# Interface mutations in a minibinder designed against ABCG3

The starting design was a helical minibinder of 87 residues, modelled with its first and third helices against ABC transporter G family member 3 (ABCG3) of Arabidopsis thaliana. All structures and binding effects were predicted by computation, and none was measured.

Target sequence: IAWKDLTVTMKGKRKYSDKVVKSSNGYAFPGTMTVIMGPAKSGKSTLLRALAGRLPPSAKMYGEVFVNGSKSHMPYGSYGFVERETQLIGSLTVREFLYYSALLQLPGFLFQKRSVVEDAIQAMSLSDYANKLIGGHCYMKGLRSGERRRVSIARELVMRPHILFIDEPLYHLDSVSALLMMVTLKKLASMGCTLVFTIYQSSTEVFGLFDRICLLSNGNTLFFGETLACLQHFSNAGFPCPI

Starting design: SPEDLQRLAEKIIELTREVFRALLLAKQGDPETALRKIEDLERKLQELEDEIGKYSPEEAKRLQDEVEELREWLEYIRKLIEFLLRE

Computed backbone of the complex, before any changes:
Amino acid sequence: IAWKDLTVTMKGKRKYSDKVVKSSNGYAFPGTMTVIMGPAKSGKSTLLRALAGRLPPSAKMYGEVFVNGSKSHMPYGSYGFVERETQLIGSLTVREFLYYSALLQLPGFLFQKRSVVEDAIQAMSLSDYANKLIGGHCYMKGLRSGERRRVSIARELVMRPHILFIDEPLYHLDSVSALLMMVTLKKLASMGCTLVFTIYQSSTEVFGLFDRICLLSNGNTLFFGETLACLQHFSNAGFPCPI
Amino acid sequence: SPEDLQRLAEKIIELTREVFRALLLAKQGDPETALRKIEDLERKLQELEDEIGKYSPEEAKRLQDEVEELREWLEYIRKLIEFLLRE
């Protein structure tokens, strides 16, 4: 996926015709992790939604988005989008939740849906949790935030997307859980899924796992390129990398 | 008592699983039986909600929230089963 001169404006009660994303350029190669980084209100979630074709009706997009060299929006079912917060069903086990999610969304034979579910469990390192309740019930403990976040991503994997957009995969995770999430996502990308996700900030260890960085501030793309080039760029300008 | 509230929570969990098993039954080609199961589960959910209502709102707040979530799933799945019956 690639974007060129991508500008997004939003109209709302607080601001008229504000440019939330300002002439952004970038790309994500198949099977790689491309990360959109920036502080709050930098435009990172808006850029993510623009690339996924998920902008709200109050937003207008200008510029071009290319998928495999063609101008088009994403076909239905070819991509997944994981929201910052995903509602899970705590009364189901992980396997049950993924199975019934697949059952509701996918046409096809019932035995094929089990295979997709087991693949998603394995891909998100959930094998040890597959028969545990997702939880969050009063009086019953469930999964911790890291496992819950991996379940939310696995739910989208049952659609077998070619591109997966994730809004803040590290949201509310401690540093150990965040590192595990990134290692898991890196492995997922290596198996052929193209990942594009947003991150507010990361540790040095997590930063080293990203393939490409799109750094935003106030809607402006301050840097786009490979991770190593990002470190060198800010070092050459006399500032430490903001990571 | 805390044991009674935990027992009610376990009932909510089992009812939730039965609702999704009814969805599976409908998708396997028996939506008439699945609909009857849904109707029975709606009755059981009402009975469970009535039992939870015997506790103070402070004691039962989370259980009541979970019952409401389950009711939403029941309604959604009922509509899906009714759609399958119309073919």

Binder helix 1 spanned the site. At one end, its L5 and Q6 lay against target Y139, in a loop that also carried H137, C138 and M140. In the middle, binder F20 sat among target I89, L92 and Y100, and binder R17 formed a salt bridge with target E96. Further along, binder L23 met L103 and L104 of a target helix. From helix 3, binder R62, L63 and E66 reached the Y139 loop, while binder W73 covered target I89 and L104.

## L5W/K27I

The L5W/K27I change seemed to do little to predicted binding, and the starting design was retained. Binder W5 rested on target Y139 as leucine had. Binder I27 still touched target L103 but, lacking lysine's amino group, lost the hydrogen bond to its backbone.

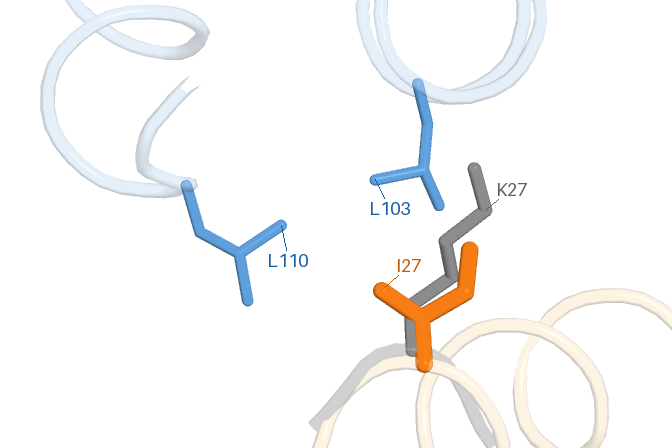
Binder K27I beside target L103 and L110, with the old side chain in gray, the new one in orange and target residues in blue. Here and below, any dashes link polar atoms that lie close in one sampled model; the text counts only contacts that most of the models share.

## L23F/E69K

With L23F/E69K, binding was expected to increase slightly, and this variant became the best design so far. Binder F23 presented a larger hydrophobic surface to the same target residues, L103 and L104. Binder E69 had only grazed target Q87 and L88, and lysine made no lasting contact. Elsewhere, binder E59 gained a backbone hydrogen bond to target Y139, while binder K27 and E66 lost their hydrogen bonds. Neither mutation could be credited alone.

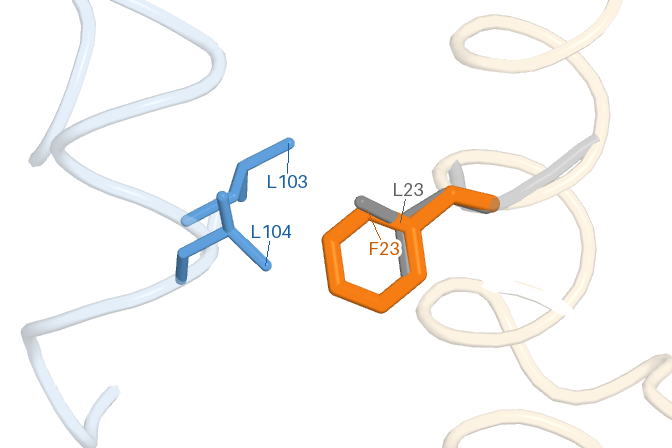
Binder L23F beside target L103 and L104.

## F23L/Y76L

The predicted affinity of F23L/Y76L came out behind that of the best design so far. Binder L23 held target L104 but no longer reached L103, and binder position 76 lost its faint contact with target L104. Thinner coverage of this hydrophobic patch may have been responsible, and both mutations were dropped.

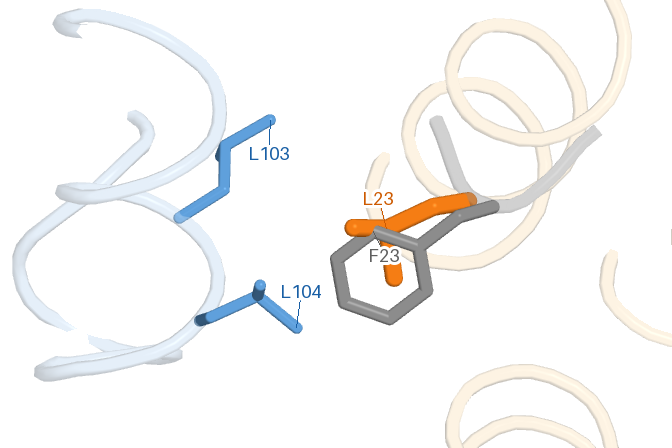
Binder F23L with target L103 and L104.

## V19L/E59R

Swapping in V19L/E59R gave a stronger predicted binder, and both mutations were carried forward. Their own contacts explained little: binder position 19 had no steady target contact before or after, and R59 only brushed target Y139, where E59 had made a backbone hydrogen bond. However, binder Q6 gained a hydrogen bond to the backbone of target Y139, and binder I12 and T16 reached target M140 and L92, respectively. Helix 1 may therefore have become better seated.

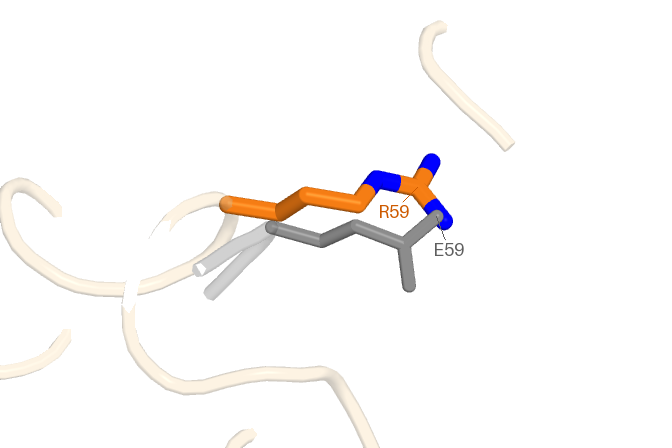
Binder E59R, with no target residue close enough to be drawn.

## L19A/F23L/R59E

Carrying L19A/F23L/R59E, the binder was predicted to attach less firmly, and the variant was discarded. Binder L23 lost target L103, while A19 stayed off the target and E59 remained at its margin. The contacts of binder I12 with target M140 and binder T16 with target L92 also disappeared, suggesting a looser fit along helix 1.

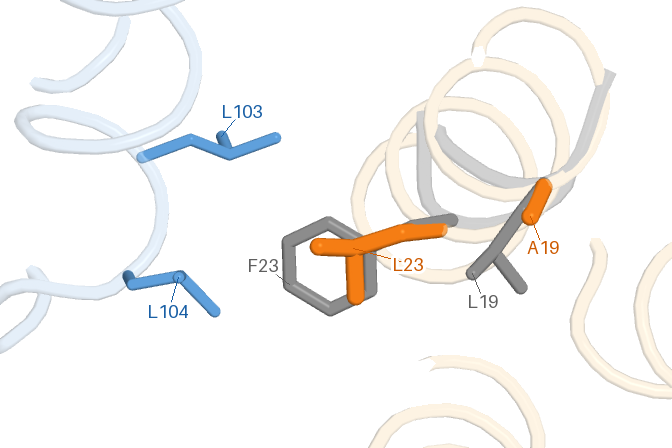
Binder F23L and L19A, shown with target L103 and L104.

## R62Y

The R62Y mutation appeared to hurt modelled binding and was not kept. Binder R62 had lain against target H137, and tyrosine touched both H137 and C138, but binder E66 lost its hydrogen bond to target H137. The rigid ring may have disturbed a polar interaction worth more than the added packing.

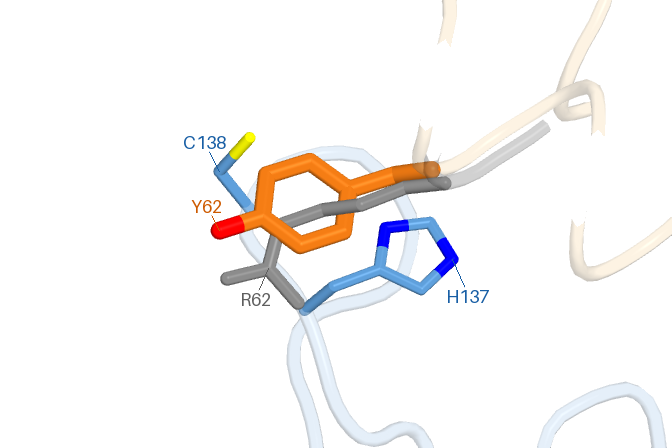
Binder R62Y beside target H137 and C138.

## R59E

With R59E alone, binding was expected to decrease, so arginine stayed. Either side chain made only glancing contact with target Y139. With glutamate, however, binder Q6 lost its hydrogen bond to that residue and binder I12 lost target M140, while binder A9, L63 and E66 gained contact with target C138. The charge reversal seemed to act indirectly, by altering how the binder met the loop.

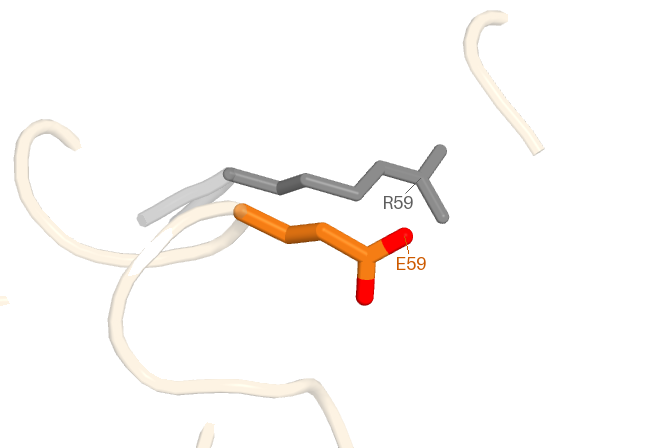
Binder R59E, with no target residue near enough to show.

## L19V/F23L/R59L

In computed affinity, L19V/F23L/R59L fell behind the best design so far and was set aside. Binder V19 and L59 had no steady target contacts, and binder L23 again lost target L103. The Q6 hydrogen bond and the I12 and T16 contacts that the binder had gained with V19L/E59R were also lost, although no single mutation could be blamed.

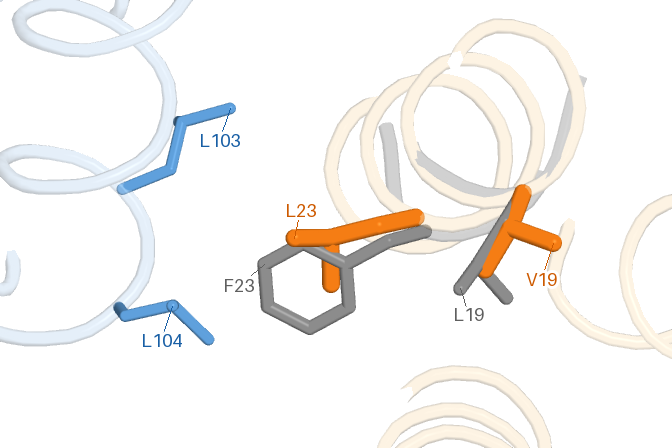
Binder F23L and L19V, shown with target L103 and L104.

## R59E/R62L

Introducing R59E/R62L left an about equally good predicted binder, and the best design so far was unchanged. Binder E59 remained marginal, whereas L62 kept arginine's contact with target H137 and added target Y139. Because R59E alone had been unfavorable, leucine probably compensated, perhaps by fitting its compact hydrophobic side chain against the two rings.

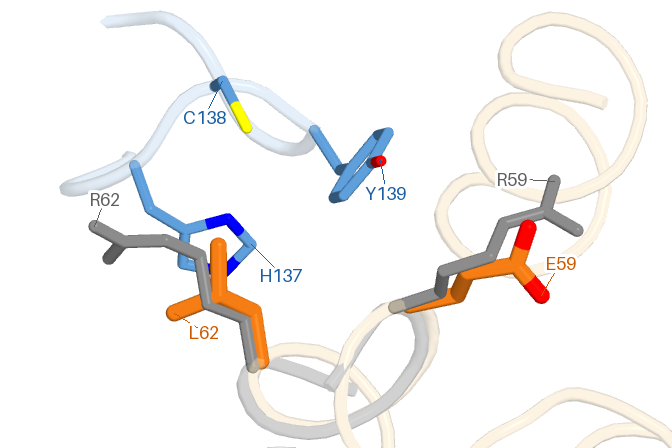
Binder R62L and R59E near target H137, C138 and Y139.

## F23L/R62L

With F23L/R62L, the binder was predicted to attach slightly more firmly, and this variant became the best design so far. Binder L62 again touched target H137 and Y139, now with binder R59 in place. Binder L23 retained both target L103 and L104, unlike in the earlier F23L variants, so phenylalanine appeared dispensable in this setting.

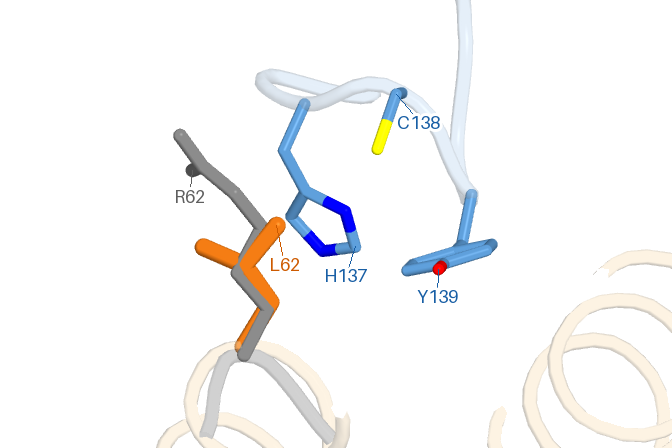
Binder R62L beside target H137, C138 and Y139.

## Q6V/R21V

The Q6V/R21V change seemed to hurt predicted binding severely and was rejected. Binder Q6 had both lain against target Y139 and hydrogen-bonded to its backbone, and the short, nonpolar valine did neither. Binder A9 and I12 also lost target M140. Binder position 21 only skimmed target Y100 before and after, making Q6V the likelier cause, though it was not tested alone.

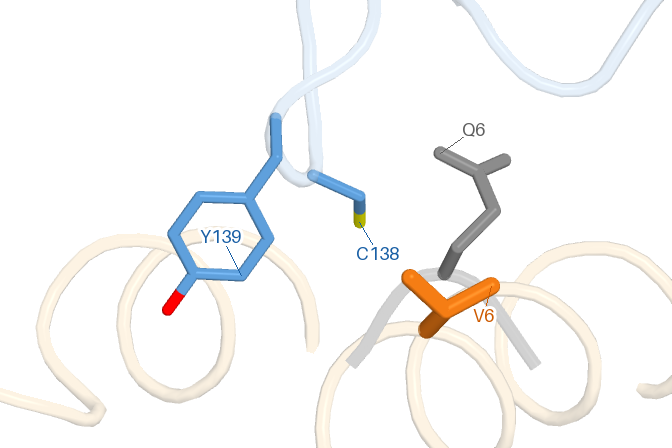
Binder Q6V near target C138 and Y139.

## L45I

With L45I, binding was expected to stay roughly level, and leucine was retained. This position lay in binder helix 2, where neither residue made steady contact with the target. Binder L24 exchanged target L110 for L103 and F111, with no evident net benefit.

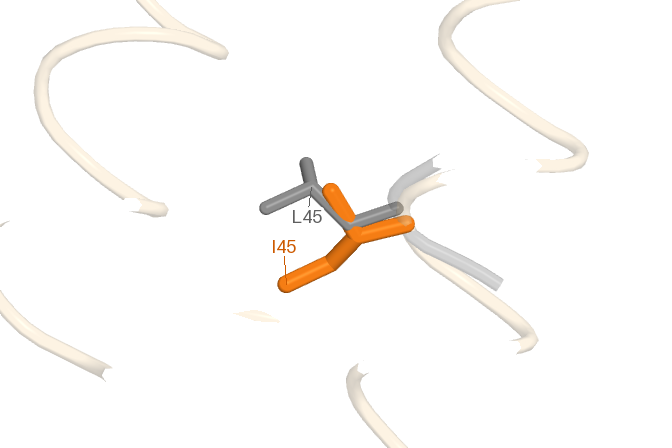
Binder L45I, with no target residue within drawing distance.

## L19V/R59Y/L62R

The predicted affinity of L19V/R59Y/L62R came out lower than that of the best design so far, which was kept. Binder V19 stayed off the target, Y59 made a backbone hydrogen bond to target Y139, and binder R62 held target Y139 but lost H137. Binder Q6 lost its hydrogen bond, and binder A9 lost target Y139 and M140. The new bond apparently did not offset these losses.

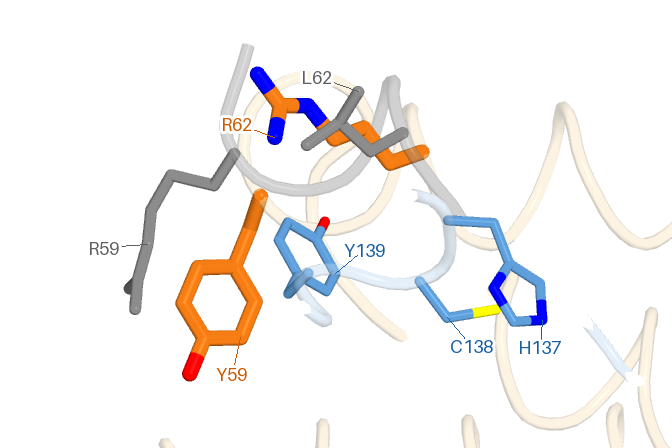
Binder L62R and R59Y near target H137, C138 and Y139.

## F83E

Swapping in F83E left predicted binding about as strong as before, and the mutation was not adopted. Neither residue at this site in binder helix 3 engaged the target steadily, which may explain why a charge could replace an aromatic ring.

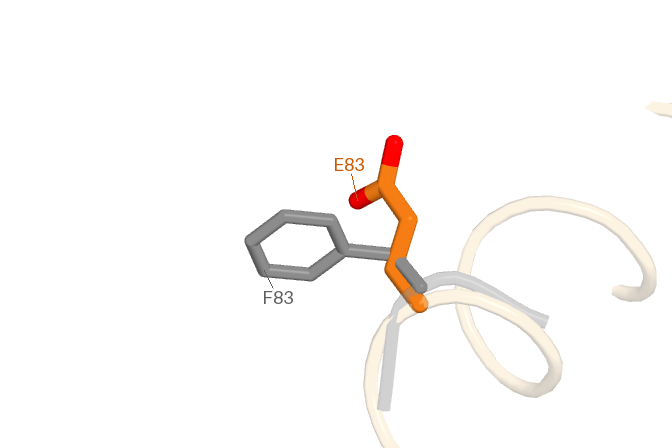
Binder F83E, with no target residue close enough to appear.

## E10R/E14R/L80I

Carrying E10R/E14R/L80I, the binder was expected to attach slightly more firmly, and all three mutations were kept. Binder positions 10 and 14 had no steady target contacts before or after, and I80 grazed target L104 as leucine had. Binder L24 gained target L103. A more positive helix 1 might have suited target E96, but the contacts did not establish a cause.

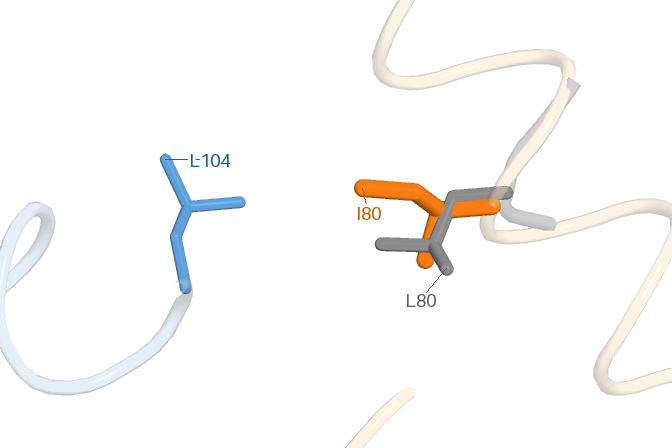
Binder L80I near target L104.

## A9M/L63W/E66F

The A9M/L63W/E66F change appeared to hurt computed binding greatly and was discarded. Binder M9 kept target M140 but lost Y139, which binder W63 also scarcely reached, unlike the leucine it replaced. Binder F66 still lay against target H137 and M140 but lost glutamate's hydrogen bond to H137. Although new hydrogen bonds formed elsewhere, binder L5 and Q6 came away from target Y139. Together, the three larger side chains probably crowded the loop.

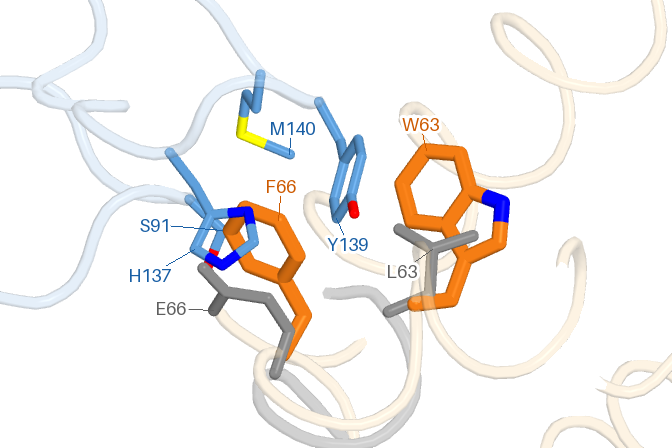
Binder E66F and L63W with target S91, H137, Y139 and M140.

## The final design and what the target favored

The best design overall was the one produced by E10R/E14R/L80I. It differed from the start by E10R/E14R/V19L/E59R/R62L/E69K/L80I and was predicted to bind far better, with moderate confidence in the modelled interface.

Final design: SPEDLQRLARKIIRLTRELFRALLLAKQGDPETALRKIEDLERKLQELEDEIGKYSPERAKLLQDEVEKLREWLEYIRKIIEFLLRE

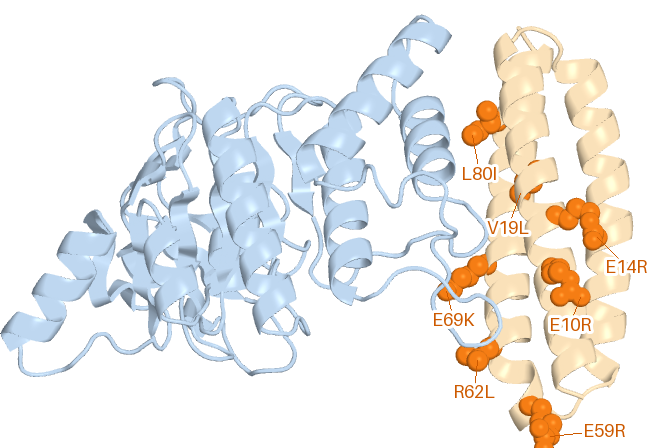
The final complex, with the target in pale blue, the binder in pale orange and side chains that differ from the start as orange spheres.

The predictions favored a close fit to the target loop from H137 to M140. On the binder, this meant glutamine at position 6 to hydrogen-bond to the loop backbone, a small residue at 9, aliphatic side chains at 5, 12, 13, 62 and 63, and glutamate at 66 to bond with target H137. Leucine was preferred at binder position 62, and arginine over glutamate at 59 despite little direct contact.

Along the rest of the site, binder F20, L24, W73 and either leucine or phenylalanine at 23 covered hydrophobic target residues, while binder R17 paired with target E96. Of these positions only 23 was varied, so the others' roles were inferred from contacts alone. The predictions argued against tyrosine at binder position 62, combined bulk at 9, 63 and 66, and changes that broke the bond between binder Q6 and target Y139, a loss common to both of the largest predicted declines.